Shaping a minibinder against the endoribonuclease YbeY

The starting design is an 82-residue minibinder that pairs its second strand with a strand of its target, endoribonuclease YbeY from an Anaerolineae bacterium, while its first two helices lie across the neighbouring surface. All structures and changes in binding here are predictions, not measurements.

Target: MRETKGSEGIEARPPRINVQVAPRFQGAVDEEALRRAAAAALSHEGVEAVAELSVMVTDDETIRELNRHFRGVDAPTDVLAFGTGDEGAFVFAPEELPYLGDVVISYPRARSQAEEMGHSVEDELNLLVVHGVLHLLGYDDQEEAEARRMREKEEAILRLL

Starting binder: EEEEEEEEEERRELRRLLREIRRLLRIAIQDPDAREEALRRIGEIPSRYGVEGYIYYDPRSNRRFAFFRVDERKSLRALRRR

Co-folded model of the target and the binder:
């Protein structure tokens, strides 16, 4: 008689997290910390399957232009999440990792926000990364009940860092 | 069968376009000399298919968030209409 537990032991590959920081900010940003924050969010949410995402740190002008091109609002934002998310899931070639999307952060905005909130820039960047990753995973904070659930997840994940 | 092949071909086209957006984003962030051109090209790609997004302001944290995602069904329809 064969055991039926084997299906849950299927091999999982670690997610691939690409971190890219605009040259002018590379000395001010701990890239490994950003990678850890994104990985913590994925792990907390049970993402064990093969997946890829990018965390990008840039300036106000670049994120403002991305915001304008994608939504038509000419305004600065603290973070932009560009997801490939789908209800009908893209089917990638067997040798490719599914790509969850991009989290794009404005460093000047993060610095200003950290000063206003009274915490470090590293704390702010971790929060923005975790928030963006949760959006890539499909969480939504437009409605109060979902926003509360998302904040609870953010707090839990940030405590692991 | 024939419909499945057409949908798969359109999905491959969409995947190629999304990889191009990702490539251009990397360039815009890493290469100051190529940034303006990369951003211009990124702006041209989304106008061809169904990118959806929203922006909201959170008064509790005083932060403005933007979220954009590609709606596969809407994107495939946009590719067919060109």
């Amino acid at each position: 008689m064969r055991e039926t537990k084997g299906s849950e032991g299927i091999e999982a590959r670690p997610p691939r997290i690409n971190v890219q920081v605009a040259p002018r900010f590379q000395g001010a940003v701990d890239e490994e910390a950003l990678r850890r924050a994104a990985a913590a969010a994925l792990s907390h949410e049970g993402v064990e399957a093969v997946a890829e995402l990018s965390v990008m740190v840039t300036d106000d002008e670049t994120i403002r232009e991305l915001n304008r091109h994608f939504r038509g609002v000419d305004a600065p934002t603290d973070v932009l999440a560009f997801g490939t998310g789908d209800e009908g899931a893209f089917v990638f070639a067997p040798e490719e990792l599914p790509y969850l999307g991009d989290v794009v952060i404005s460093y000047p905005r993060a610095r200003s926000q950290a000063e206003e909130m009274g915490h470090s820039v590293e704390d702010e960047l971790n929060l923005l990364v975790v928030h963006g990753v949760l959006h890539l995973l499909g969480y939504d904070d437009q409605e109060e009940a979902e926003a509360r659930r998302m904040r609870e997840k953010e707090e839990a994940i940030l405590r692991l860092l | 069968e024939e419909e499945e092949e057409e949908e798969e071909e359109e999905r491959r086209e969409l995947r190629r376009l999304l990889r191009e957006i990702r490539r251009l984003l990397r360039i815009a962030i890493q290469d100051p000399d190529a940034r303006e051109e990369a951003l211009r090209r990124i702006g041209e790609i989304p106008s061809r298919y169904g990118v959806e997004g929203y922006i909201y302001y959170d008064p509790r944290s005083n932060r403005r968030f933007a979220f954009f995602r590609v709606d596969e069904r809407k994107s495939l329809r946009a590719l067919r209409r060109r």

Binder residues R64, A66, F68 and V70 form backbone hydrogen bonds along target residues D78 to G83. Nearby, the binder's L25, I29, L39 and I42 cover a largely hydrophobic target patch that includes M56, L66 and F70. Each step makes substitutions in the incumbent, the best design so far.

With A66R and E72H, the first variant is expected to be a weaker binder. It has no reliable placement on the target. Binder A66 sits in the paired strand against target T77 and L80, where arginine may be too large, though losing E72's contact with target F90 could also matter.

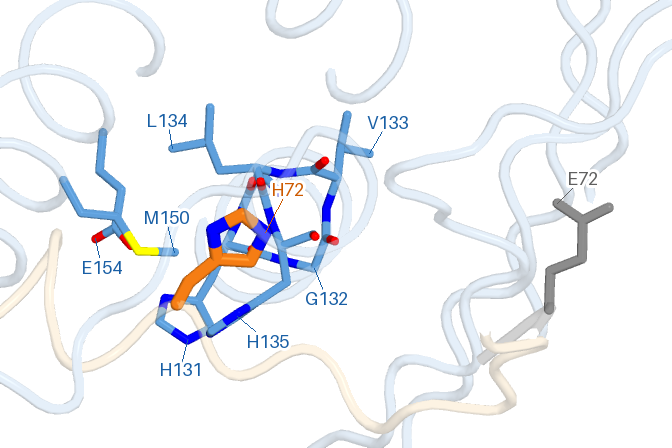
E72H, with the variant overlaid on the earlier pose near target H131, L134 and H135; old side chains are gray, new ones orange and target residues blue. Each close-up shows one of several predicted models, with close polar atoms joined by dashes; some don't hold up in repeat predictions, and the text doesn't count them.

Next come L25A and R63K, and the expectation is weaker binding. Again the pose is uncertain. Alanine cannot fill the space L25 occupies against target M56 and L66. Lysine keeps the charge R63 uses to pair with target E124, but lacks its broad, flat tip.

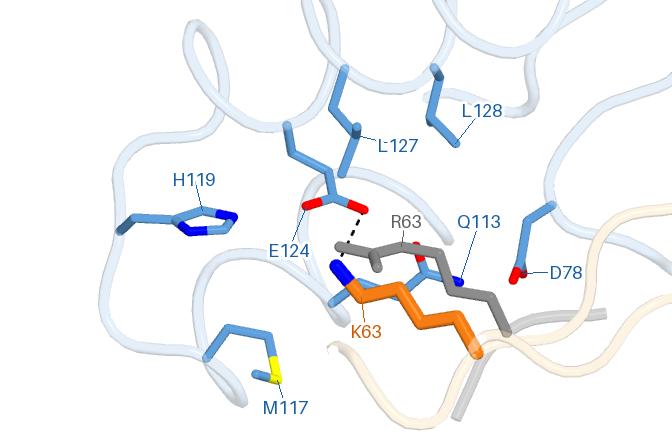
R63K among target D78, Q113, E124 and L127.

R11Y with I29W is expected to make a much weaker binder. No dependable pose emerges. Binder R11 has no consistent partner here, whereas I29 nestles against target A22, M56 and T58, so crowding by tryptophan is the likelier explanation.

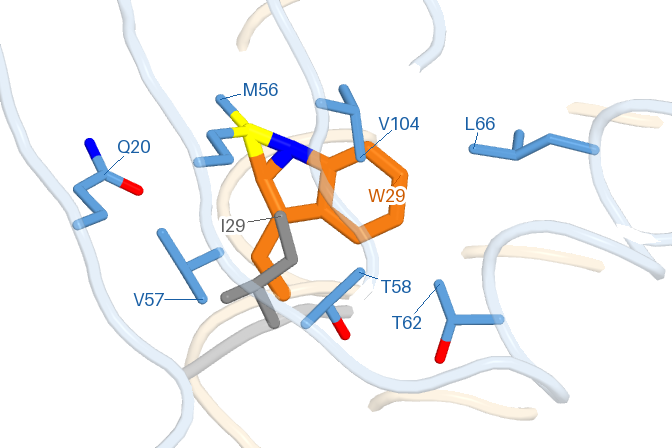
I29W beside target M56, T58 and L66.

The step combining R35I, R64T and F68Y is also expected to weaken binding greatly. Isoleucine cannot reproduce R35's salt bridges to target D59 and E61 or its hydrogen bond to T62. The other two substitutions alter the paired strand, and without a trustworthy pose their effects cannot be separated.

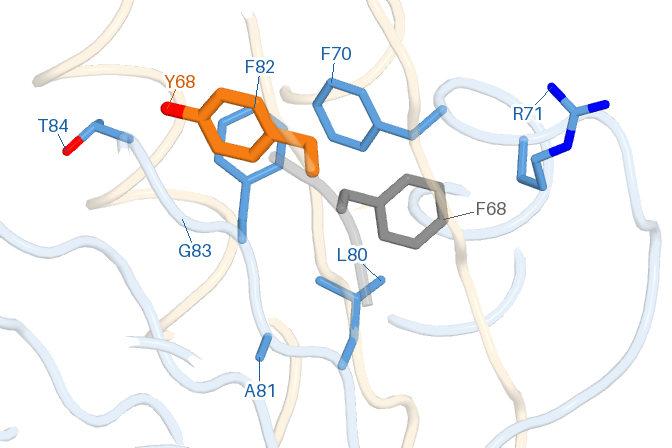
F68Y, with the variant overlaid on the earlier pose near target F70, R71, L80 and F82.

R63Y and F65S give what should be a weaker binder. Tyrosine reaches target L128 but gives up the salt bridge to E124. Serine hydrogen-bonds to target H131, yet loses the phenylalanine's contact with V79, while binder Y56 loses hydrogen bonds to H131 and D141. The new contacts apparently do not repay the old.

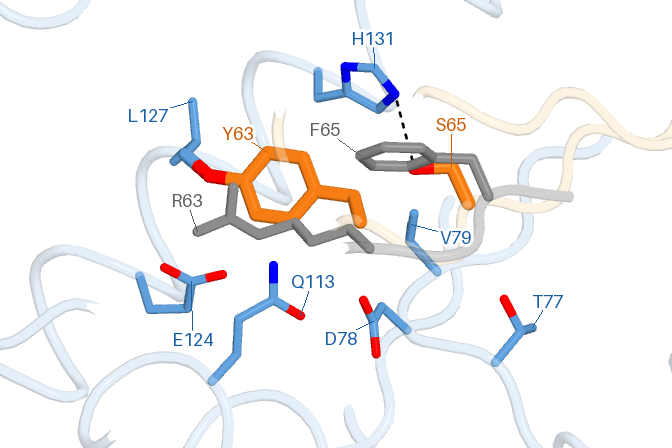
R63Y and F65S near target V79, E124, L127 and H131.

Pairing E36V with A66R yields a predicted binder that is far weaker. Valine removes an acid lying near target E61, which might seem helpful, but the complex is left unresolved. Both variants carrying A66R have lost a clear pose, strengthening the suspicion that this position needs a small side chain.

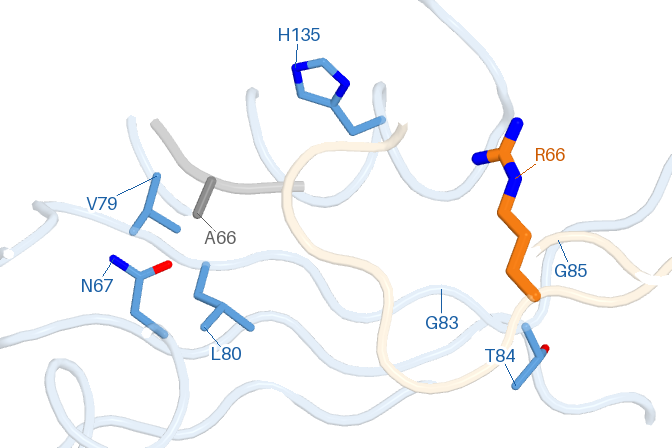
A66R, with the variant overlaid on the earlier pose near target V79, L80 and G83.

After N62H, F68N and E72W, the design is expected to bind more weakly. Tryptophan finds target T84 and G85, but histidine loses N62's hydrogen bonds to target Q113 and E116. Asparagine only grazes target R71, where F68 had also met F70, L80 and F82. The binder shifts and position 68 loses its backbone pairing, suggesting that the ring helps seat the strand.

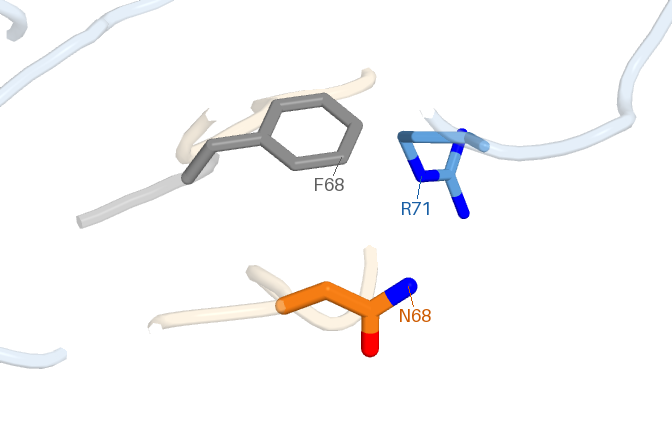
F68N near target R71, with the old binder overlaid on the new pose.

Y56R and F65Y together are expected to make a much stronger binder. In the first strand, Y56 had hydrogen-bonded to target H131, H135 and D141. Arginine instead forms a salt bridge with D141 and bonds to its backbone, as binder Y54 now does too. Tyrosine at 65 preserves the contacts with target V79 and H131. The charge pairing is an attractive explanation, although neither substitution is tested alone. This becomes the incumbent.

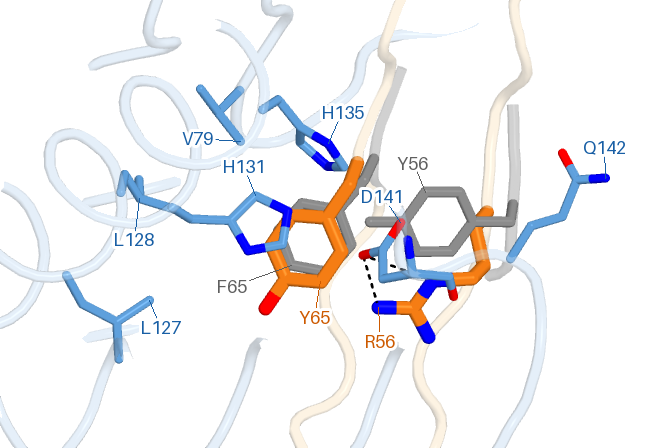
Y56R and F65Y around target V79, H131, H135 and D141.

For R26L, F67Y and F68Q, the forecast is a much weaker binder. Leucine adds contact with target M56, but the pose moves and neither 67 nor 68 keeps a lasting partner. Binder F67 had rested against target A81 and H135. As with asparagine, replacing the ring at 68 with an amide coincides with lost strand pairing, though the hydroxyl at 67 may contribute.

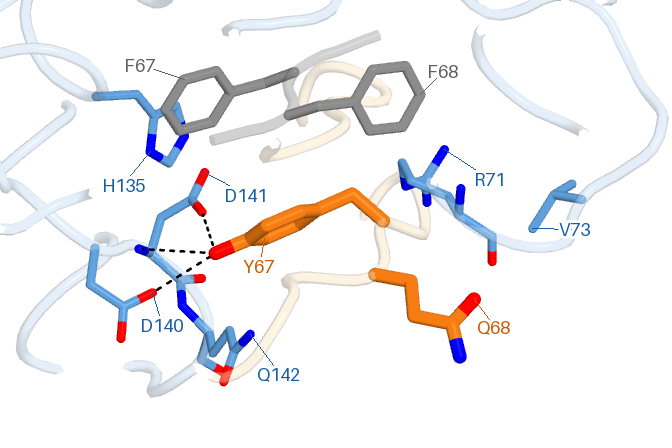
F68Q and F67Y near target R71, V73 and H135, with the old binder overlaid on the new pose.

The combination of F68Y, V70L and E72I is expected to be a stronger binder. Tyrosine retains the ring's contacts and adds a hydrogen bond to target N67. Leucine keeps the backbone bond to target G83. Isoleucine, in the third helix, removes an acid near target D86 and touches E87 and F90. All three carry forward. F68Y is evidently acceptable here, so its earlier showing may reflect its companions or the different incumbent.

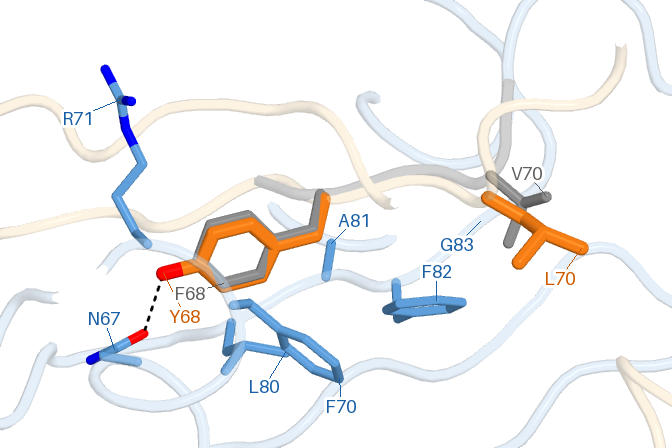
F68Y and V70L beside target N67, F70, R71, F82 and G83.

Adding Q30L, R60E and A78I is predicted to give a stronger binder again. The contacts do not explain why. Leucine loses a hydrogen bond to the backbone of target V21 and only brushes that region, glutamate sits near the similarly charged target E144, and position 78 stays out of regular contact. The variant takes over as incumbent.

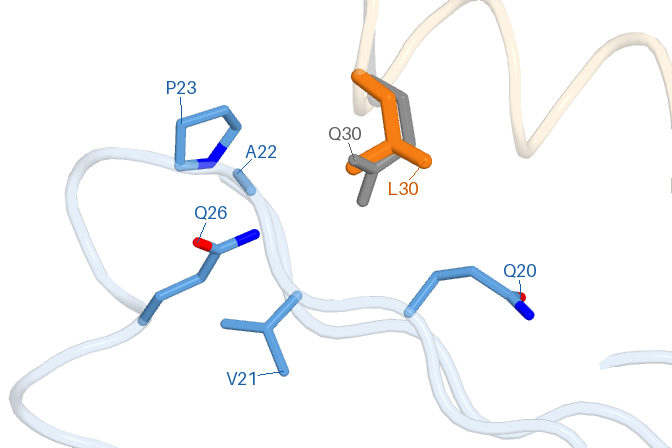
Q30L near target Q20, V21, P23 and Q26.

D58N with R64A is expected to be a far weaker binder. In the incumbent, binder D58 forms a salt bridge with target R151, which neutral asparagine loses. Alanine at 64 preserves the contact with target T77 and the backbone bonds to D78, so the missing charge looks the likelier cause.

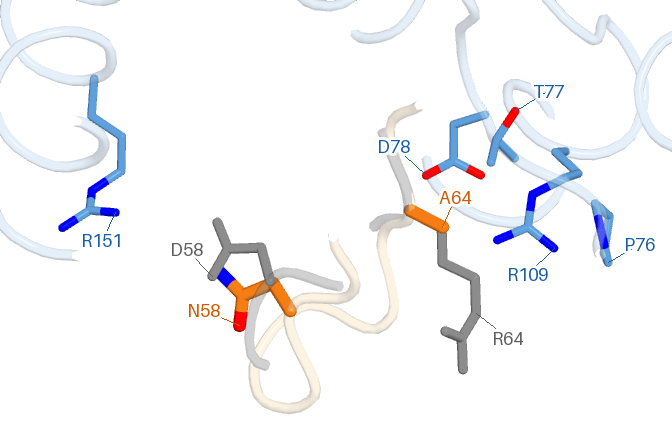
R64A and D58N with target T77, D78 and R151.

L18I, P46S and S61T leave the expected binding about unchanged. Isoleucine still meets target T84 and F92, serine stays against target F70 and adds a bond to its backbone, and threonine keeps the backbone bond to target Q113. With these roles preserved and no clear gain, the incumbent stays.

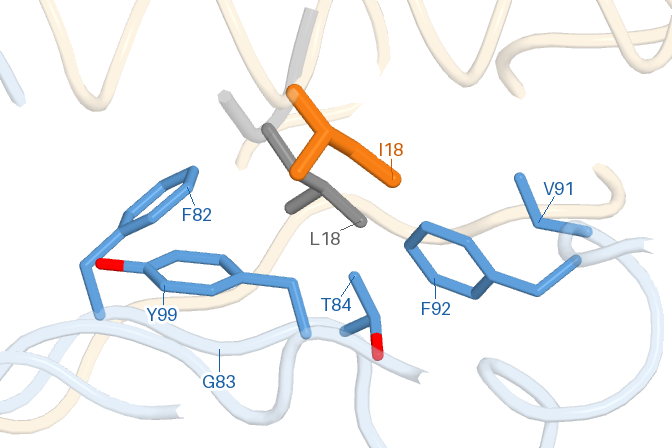
L18I beside target T84 and F92.

G43A, N62G and R64T produce a binder expected to be about as strong as the incumbent, and are not kept. Alanine gains contact with target H69, and glycine bonds through its backbone to target Q113. Threonine retains R64's contacts, suggesting that position 64 works mainly through its backbone. By elimination, R35I becomes the chief suspect in the earlier step containing R64T and F68Y, though the backgrounds differ.

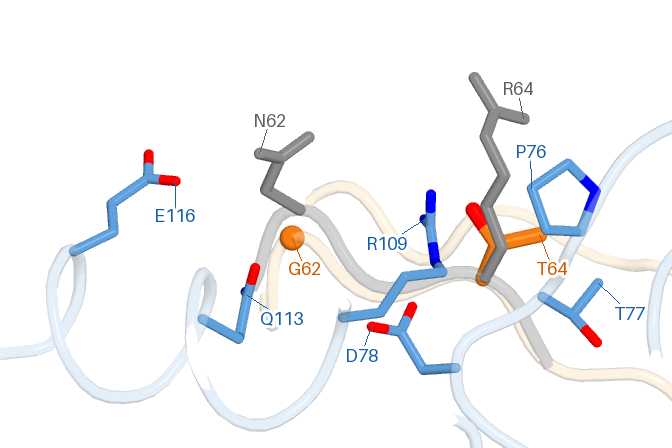
R64T and N62G near target T77, D78, Q113 and E116.

A28V and V51I likewise make no clear difference to predicted binding. Valine just reaches target T62, while isoleucine meets target F82 and makes a backbone bond to R71. Binder L70 loses F82 and I42 loses target L66, perhaps cancelling the gains. The incumbent stands.

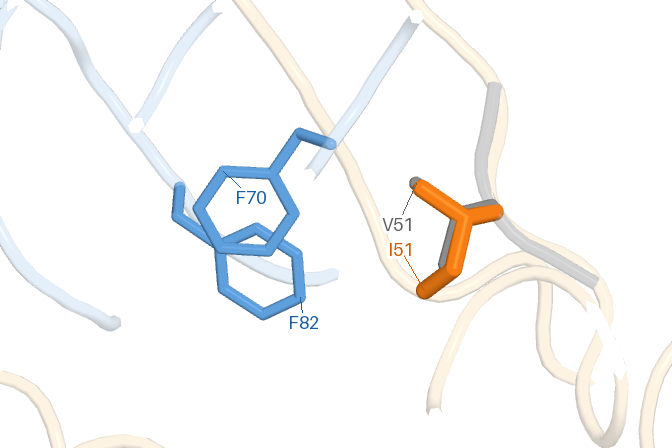
V51I next to target F70 and F82.

The best design carries Q30L, Y56R, R60E, F65Y, F68Y, V70L, E72I and A78I. It has a confidently modelled interface and is expected to be a much stronger binder than the start.

Final binder: EEEEEEEEEERRELRRLLREIRRLLRIAILDPDAREEALRRIGEIPSRYGVEGYIRYDPESNRRYAFYRLDIRKSLRILRRR

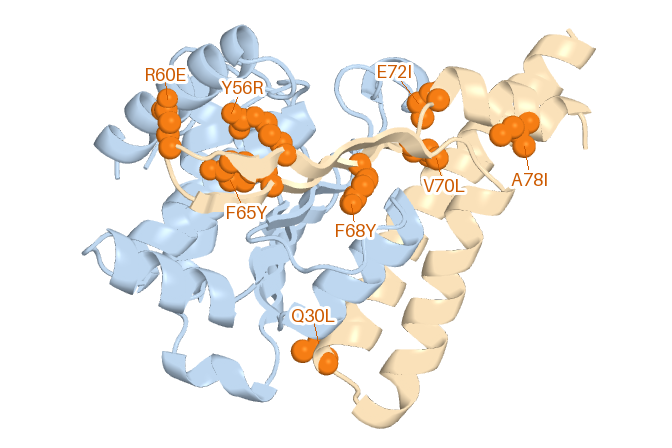
The final complex, with the target pale blue, the binder pale orange and side chains that differ from the start as orange spheres.

For this target, the predictions favor an intact strand pairing along its D78 to G83. On the binder, that goes with a small residue at 66 and aromatic rings at 65, 67 and 68, with tyrosine suiting 65 and 68. They favor medium-sized aliphatic side chains at 25 and 29 against the target's M56 patch, and complementary charges: arginine at 56 for target D141, aspartate at 58 for R151 and arginine at 63 for E124. Binder R35 is probably worth keeping, while 18, 46, 61, 62 and 64 seem to allow some variation. Since substitutions always came in groups, each preference is an inference, but the predictions argue against bulk at 29 or 66, alanine at 25, polar replacements for the rings at 65 and 68, and breaking those salt bridges.